Student: The target is a DUF4143 domain-containing protein from Bacteroidota, possibly just one domain of it: MFRDELATALRAEGRTVNTEVYKWTPFGKRYMDLDVWHNGVNLGGIEAKVGGSRYLPLQKLKDAWLDANGYPVQLVKKPDGW

The starting binder is a nanobody: QVQLVESGGGLVQPGGSLRLSCVDSRSILSLYYKNWYRQAPGKERELVAALSPVGRTKYADSVKGRFTISRDNAKNTVYLQMRDLKPEDTAVYYCNLQSVIIGEEDPWGQGTQVTVSS

Computed backbone of the complex, before any changes:
């Protein structure tokens, strides 16, 4: 599973990676595939996109708020051919 | 802002060896798929070797058993070890990183020439 491969790679680089973490926003909770920490510092969240799934307007709003409040969110996808 | 620098190319006789290097000074996160491509004159660019964040590899059939892709995360460097080189391996070799991050550019190097001739 692509998410699990990313978690494995991040942990191999010395990151602490929590899975399936909720983050509060004023627009509702945001579910993160991966929550990344390093040396006790939260580095932000990763959301894995699968196939043709869309990035919905409400998710964009929540993620923008999270980024503005110190929790950057990165959207990732597996490259074609893997 | 070019962050990929290839090196290690040159002129070599058939049967010889070269090790290509590709240095990336950007992020140390393993969010990239690493590729080596080559392009001979008059031909299309072809994938030679690829390395996933978890260490899975792919090779073109023409180089299997002769070429090895690897990385050194401490040096932010990707390698292509080429052995038993043949005249057909003559090409410009390019390093490419494929980011998993949506919207991020996939940088290419300038290329390094490998020439195999007697």
């Amino acid at each position: 599973m692509f998410r699990d491969e990313l978690a494995t790679a991040l942990r191999a680089e010395g990151r602490t990676v929590n899975t399936e973490v909720y983050k509060w926003t004023p627009f509702g909770k945001r579910y993160m595939d991966l929550d990344v920490w390093h040396n006790g510092v939260n580095l932000g969240g990763i959301e894995a996109k699968v196939g043709g799934s869309r990035y919905l307007p409400l998710q964009k709003l929540k993620d923008a708020w999270l980024d503005a409040n110190g929790y950057p969110v990165q959207l990732v996808k597996k490259p074609d051919g893997w | 802002q070019v962050q990929l620098v290839e090196s290690g190319g040159g002129l070599v006789q058939p049967g010889g060896s070269l090790r290509l290097s590709c240095v990336d000074s950007r992020s140390i996160l393993s969010l990239y798929y690493k590729n080596w491509y080559r392009q001979a004159p008059g031909k299309e660019r072809e994938l030679v070797a690829a390395l996933s964040p978890v260490g899975r590899t792919k090779y073109a059939d023409s180089v299997k058993g002769r070429f090895t892709i690897s990385r050194d995360n401490a040096k932010n460097t990707v390698y292509l070890q080429m052995r038993d080189l043949k005249p057909e391996d003559t090409a410009v070799y390019y390093c490419n990183l494929q980011s998993v991050i949506i919207g991020e550019e996939d940088p290419w190097g300038q290329g390094t020439q490998v020439t195999v001739s007697s």

Where do they meet?

Tutor: The target offers a helical face, including F2, E5, L6, A9 and E13, and a strand around L75 and V76 that leads into a loop ending at W82. Numbering is sequential along each chain, without an antibody scheme. All structures and binding effects here are computed, not measured.

Student: Take binder replacements L29M+S52T+I101G+I102V. L29 grazes target E13, S52 rests on W82, I101 skims the strand, and I102 lies against K49 and L75 to K77, hydrogen-bonding to L75 backbone to backbone. What is the net effect on binding?

Tutor: A large predicted loss, with no reliable placement on the target. Glycine may loosen CDR3 while valine fills less space, but the replacements cannot be judged separately.

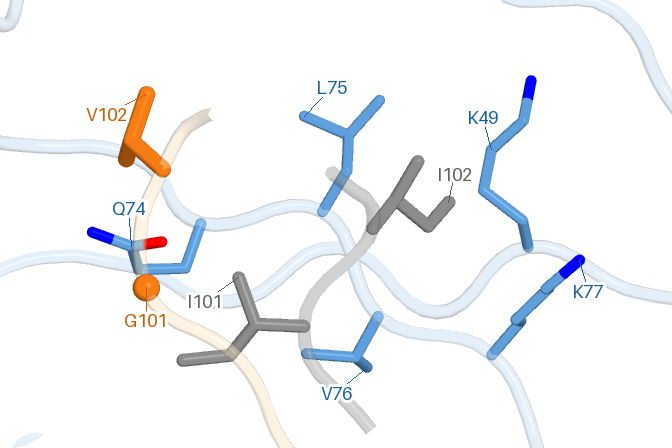
I102V and I101G overlaid on the earlier pose near target K49 and Q74 to K77, with old side chains gray, new ones orange and target residues blue. The close-ups each come from a single predicted structure, whose polar contacts are dashed; the text follows the consensus of the predictions, so the two can differ.

Student: Is S52N+P53L+Q98E better, worse or a tie? In CDR2, S52 touches target W82 and P53 hardly reaches A9; in CDR3, Q98 meets P79.

Tutor: Far better in the prediction, so it becomes the current lead. N52 keeps W82 and hydrogen-bonds to target E5. L53 covers E5, L6 and A9, its backbone also bonding to E5, while E98 keeps P79. Binder Y33 gains an E5 hydrogen bond and contact with F2, though S30 loses A9 and V100 loses L6. Surrounding the carboxylate with donors and covering the neighbouring nonpolar surface probably explains the gain.

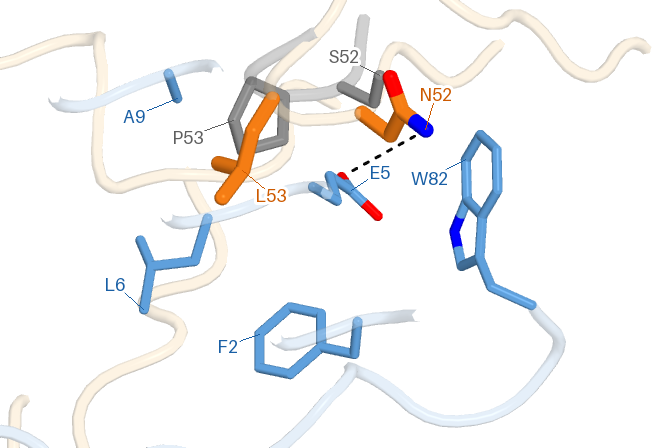
P53L and S52N beside target F2, E5, L6, A9 and W82.

Student: Does I28S+S30P+Y32R+E105D sacrifice binding strength? Only S30 has a steady partner, target E13.

Tutor: No, predicted strength plainly improves, making this the current lead. P30 still meets E13, and the other new residues make no lasting contact. Binder L31 gains target L10, while Y33 loses F2. Proline may steady CDR1, but the contacts leave the gain largely unexplained.

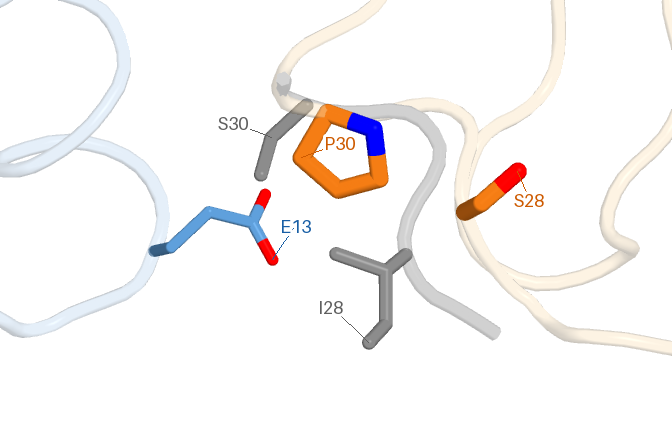
S30P and I28S with target E13.

Student: Is complex formation favoured by P30A+N52S+I101V? P30 touches target E13, N52 bonds to E5 and touches W82, and I101 skims the strand.

Tutor: Plainly disfavoured, the model says. A30 and V101 behave like their predecessors, but S52 retains only W82. Binder Y33 and L53 also lose their E5 hydrogen bonds. R56 gains a salt bridge to E5 and contact with W82, apparently too little compensation.

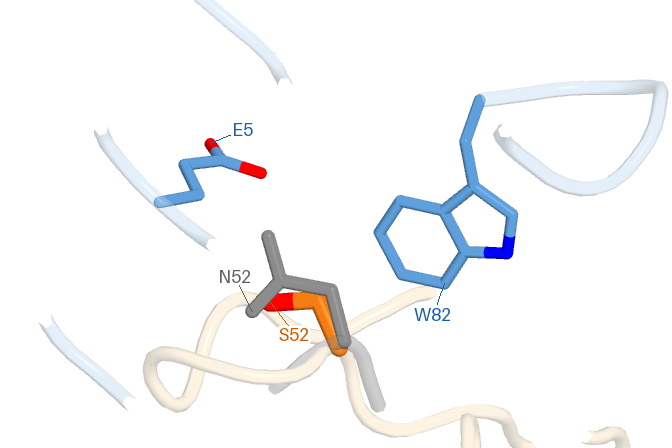
N52S with target E5 and W82.

Student: What is the net effect of P30A+K58Q+V100K? P30 meets target E13, and K58 lies on W82 and bonds to the G81 backbone. V100 sits against F2, V76 and P79, pairing backbones with K77.

Tutor: A large computed loss, without a trustworthy pose. Lysine at 100 would put charge into a nonpolar patch, though losing K58 could also matter.

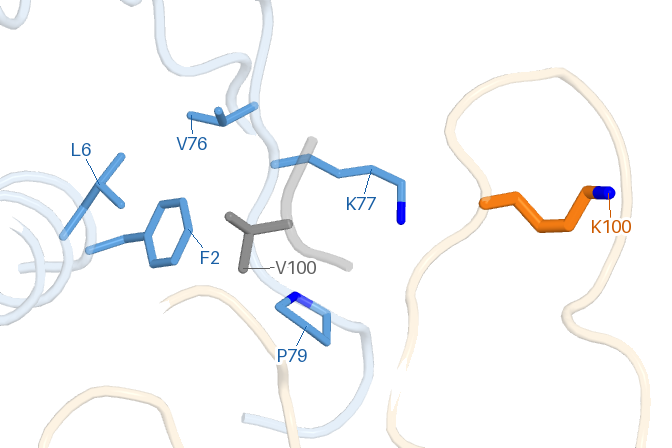
V100K overlaid on the earlier pose among target F2, L6, V76, K77 and P79.

Student: How would you tag P30I+N52Q+V54S+I102Q? The old residues touch target E13, E5 and W82, E5 and T8, and the strand, respectively.

Tutor: Far worse by prediction, and the binder's position is uncertain. Polar residues at 54 and 102 may weaken packing, and the longer glutamine at 52 may misplace its amide.

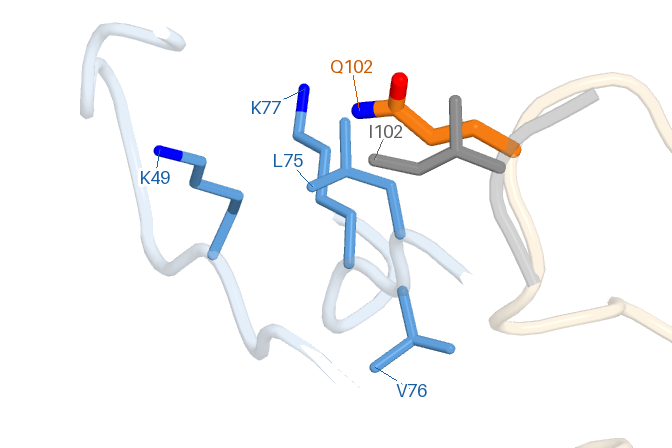
I102Q beside target K49, L75, V76 and K77.

Student: Does L31W+Y33R+L51V+V100L cost strength? L31 touches target L10, Y33 bonds to E5 and rests on P79 and W82, L51 grazes W82, and V100 occupies the F2 patch.

Tutor: Yes, much predicted strength goes, and no dependable complex emerges. Arginine could pair with E5 but may replace the tyrosine ring poorly, while the larger residues at 31 and 100 may crowd the interface.

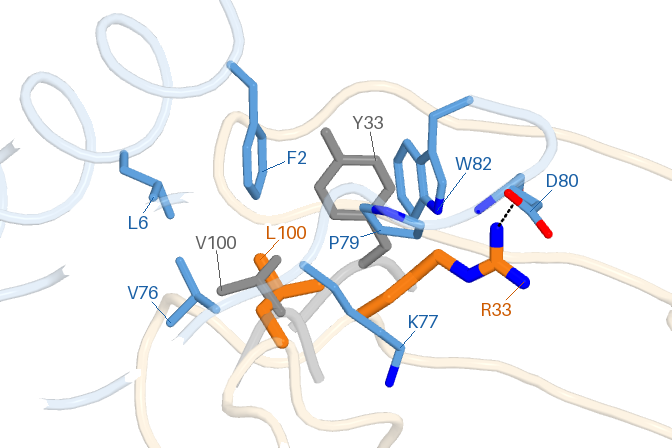
V100L and Y33R near target F2, L6, V76, K77, P79, D80 and W82.

Student: Does S28I+N52S+I101V favour the complex? S28 has no steady partner, N52 engages target E5 and W82, and I101 skims the strand.

Tutor: It is plainly disfavoured in the computation. I28 makes no steady contact, V101 gains Q74, and binder L31 gains A9. Again positions 33, 52 and 53 lose their E5 hydrogen bonds as R56 takes up E5 and W82. That repetition points to N52S, although I101V accompanies it both times.

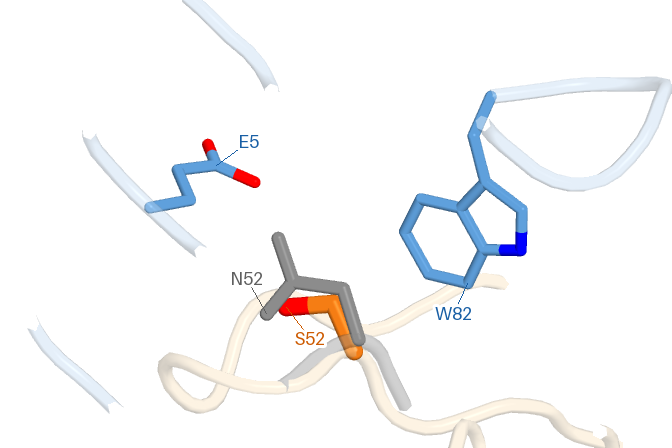
N52S beside target E5 and W82.

Student: What is the net result of L31I+Y33N+L53F+V54I? L31 meets target L10, Y33 spans E5, P79 and W82, and L53 and V54 lie along the helix around E5.

Tutor: A large predicted loss, with no convincing pose. Asparagine probably cannot span what tyrosine does, and extra bulk in CDR2 may push the helix away.

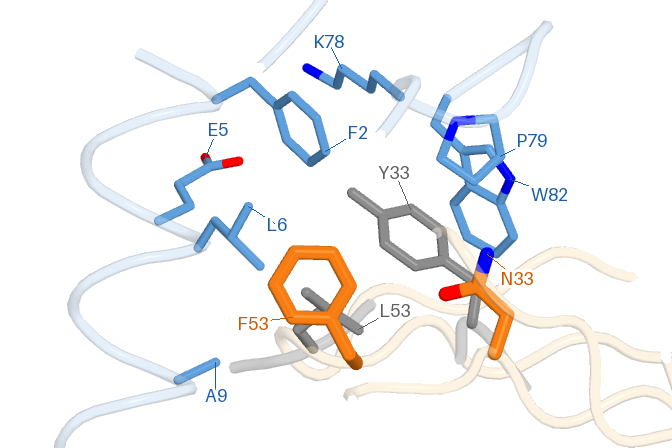
L53F and Y33N near target F2, E5, L6, A9, K78, P79 and W82.

Student: Better, worse or tie for P30Y+L31I+R56N+I101F? P30 and L31 touch target E13 and L10, while R56 and I101 only brush W82 and the strand.

Tutor: A predicted tie, so the current lead stays. Y30 adds A12, I31 keeps L10, N56 still brushes W82, and F101 reaches I46, Q74 and V76. Binder S28 also hydrogen-bonds to E13. These positions seem tolerant, though the extra contacts bring no evident benefit.

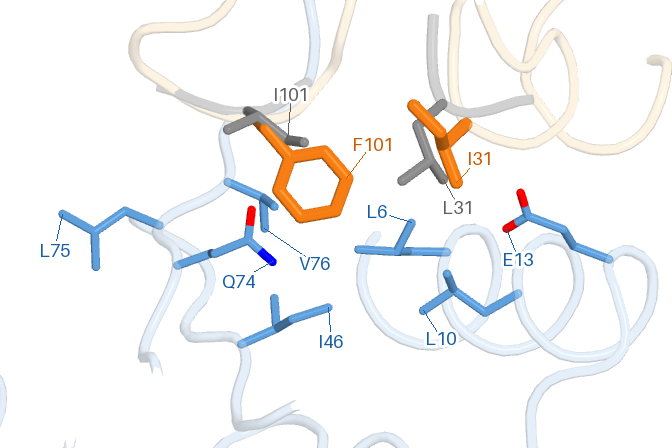
I101F and L31I with target L6, L10, E13, I46 and Q74 to V76.

Student: Is strength sacrificed by L51A+V54F+I102L? L51 grazes target W82, V54 touches E5 and T8, and I102 lies along the strand.

Tutor: Yes, heavily, according to the model. A51 still grazes W82, L102 keeps the same partners and backbone bond, and F54 holds T8 but loses E5. That seems too little to explain the drop; shrinking L51 might also undermine CDR2.

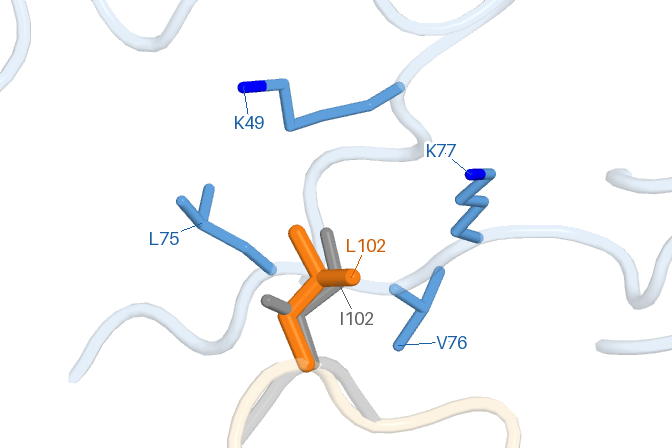
I102L against target K49, L75, V76 and K77.

Student: Is association favoured by Y33S+R56Y+I101L? Y33 links target E5 with P79 and W82, whereas R56 and I101 make only glancing contact.

Tutor: Strongly disfavoured in the prediction, with the pose unresolved. Since 56 and 101 tolerate other replacements, I suspect Y33S: serine keeps a hydroxyl but lacks the ring and its reach.

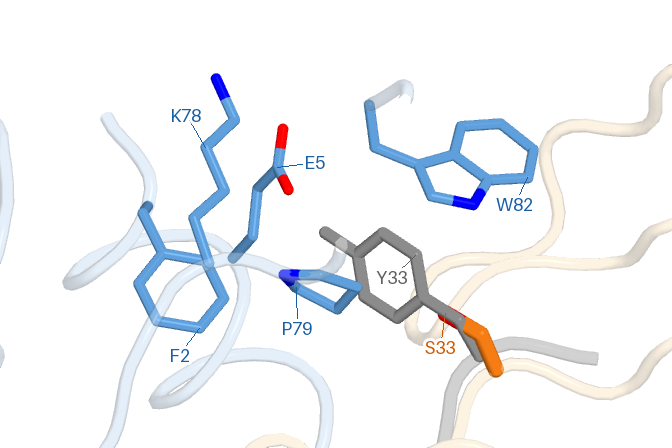
Y33S near target F2, E5, K78, P79 and W82.

Student: What is the net change with L51V+L53W+I102W? L51 brushes target W82, L53 covers E5, L6 and A9, and I102 follows the strand.

Tutor: A large modelled loss, and no credible placement. Tryptophan may be too bulky where the binder's backbone must approach closely enough to hydrogen-bond.

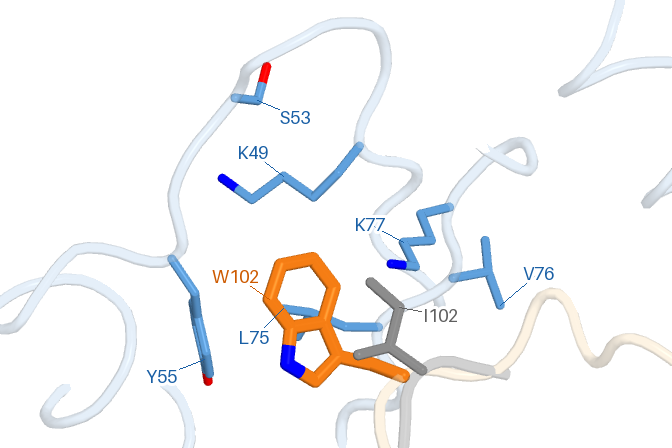
I102W near target K49, S53, Y55 and L75 to K77.

Student: Which tag fits L31G+A50F+N52W+I102E? L31 touches target L10, A50 and N52 meet W82, N52 bonds to E5, and I102 lies on the strand.

Tutor: Far worse, as computed, with no settled pose. The new rings may crowd W82, while glycine and glutamate give up nonpolar packing.

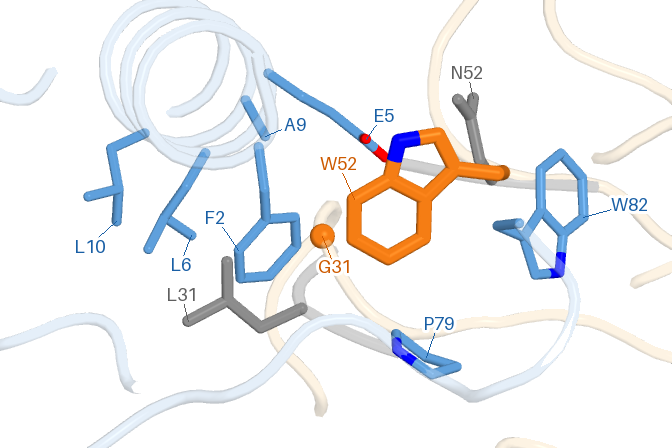
N52W and L31G overlaid on the earlier pose near target F2, E5, L6, A9, L10, P79 and W82.

Student: Does L53D+T57L+V100I give up strength? L53 covers target E5, L6 and A9, T57 grazes W82, and V100 meets F2, V76, K77 and P79.

Tutor: Yes, predicted strength falls sharply. L57 still grazes W82, and I100 keeps its partners and adds L6. D53 retains A9 but puts negative charge beside E5. Binder N52 loses E5 and Y33 stops packing against it, though R56 forms a salt bridge there. Repulsion is the likeliest cause.

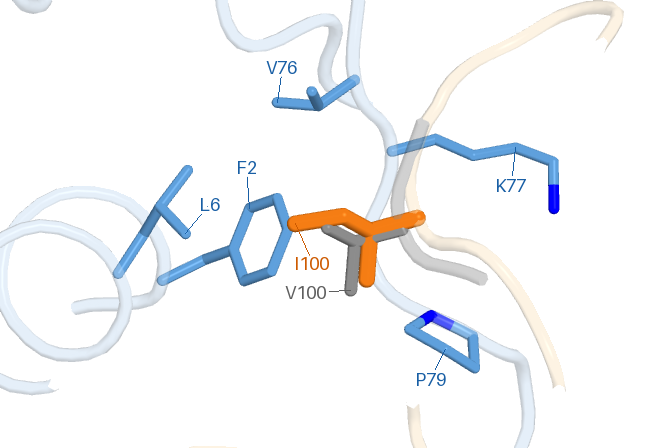
V100I among target F2, L6, V76, K77 and P79.

Student: Does L31F+L51D+L53I favour complex formation? These leucines touch target L10, W82 faintly, and the helix around E5, respectively.

Tutor: The prediction strongly disfavours it and gives no firm pose. Aspartate at the usually inward-facing position 51 may destabilise CDR2, and the other shapes may fit the helix poorly.

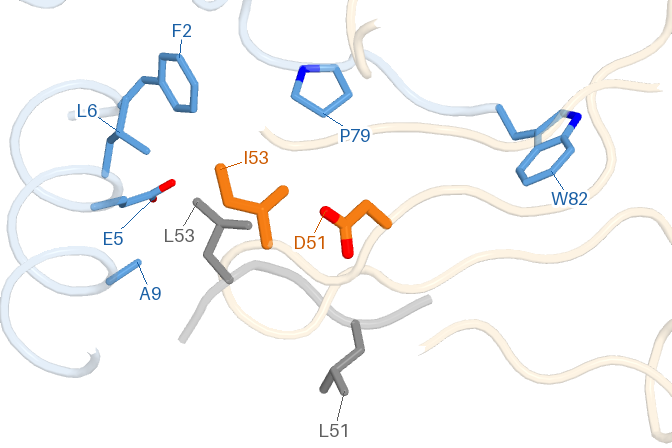
L53I and L51D near target F2, E5, L6, A9, P79 and W82.

Student: What does V100P+I101L+I102F do to binding overall? V100 and I102 pair backbones with target K77 and L75, and I101 skims the strand between them.

Tutor: A large predicted loss, with the docking uncertain. Proline has no backbone NH and restricts the chain, so it may break that pairing; phenylalanine may add crowding.

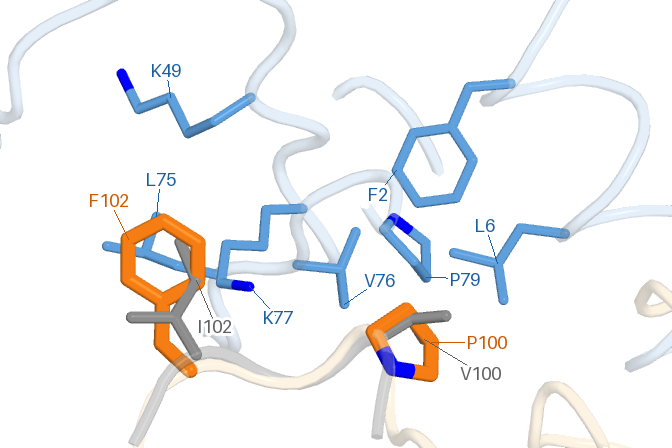
I102F and V100P near target F2, L6, K49, L75 to K77 and P79.

Student: Better, worse or tie for Y33F+A50M+L51I+K58R? All the old residues touch target W82, L51 only faintly, while Y33 bonds to E5 and K58 to G81.

Tutor: Far worse in the model, with no reliable pose. Phenylalanine lacks the hydroxyl for E5, and methionine may crowd W82, but neither is tested alone.

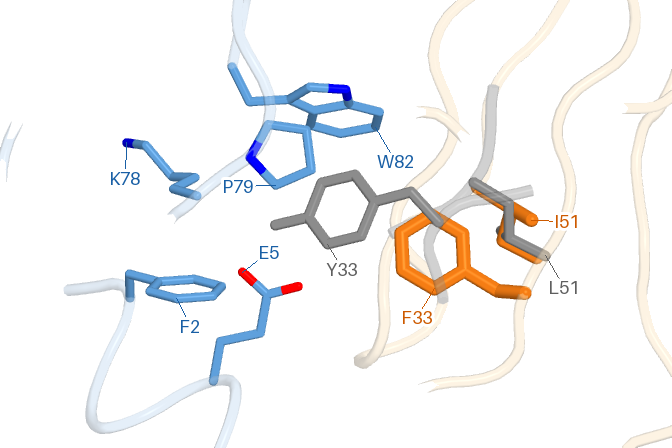
Y33F and L51I overlaid on the earlier pose near target F2, E5, K78, P79 and W82.

Student: Which design comes out best overall?

Tutor: The current lead, carrying S52N+P53L+Q98E and I28S+S30P+Y32R+E105D. Its modelled interface is confident, and it is predicted to bind far better than the start: QVQLVESGGGLVQPGGSLRLSCVDSRSSLPLRYKNWYRQAPGKERELVAALNLVGRTKYADSVKGRFTISRDNAKNTVYLQMRDLKPEDTAVYYCNLESVIIGEDDPWGQGTQVTVSS

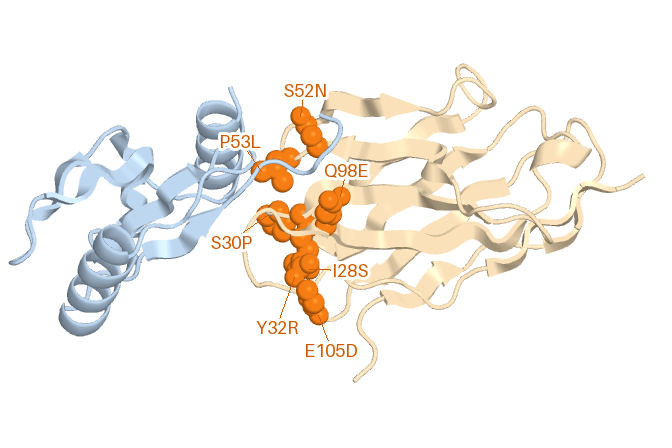
The whole final complex, with target pale blue, binder pale orange and side chains that differ from the start as orange spheres.

Student: So what does this target want from a binder?

Tutor: The predictions favour neutral hydrogen-bond donors around target E5, supplied by binder Y33, N52 and the backbone of L53. They favour moderate nonpolar side chains on the helix: L53, V54, and leucine or isoleucine at 31. Target W82 appears to suit the Y33 ring, a small A50, and K58, which also bonds to G81. Along the strand, the branched V100 and I102 provide nonpolar packing and backbone pairing, while binder positions 30, 56 and 101 seem more permissive.

The predictions argue against negative charge beside E5, losing Y33 or N52, large rings at 50, 52 to 54 or 102, and charge or proline in the pairing stretch of CDR3. Every variant combines several replacements, so these preferences remain inferences.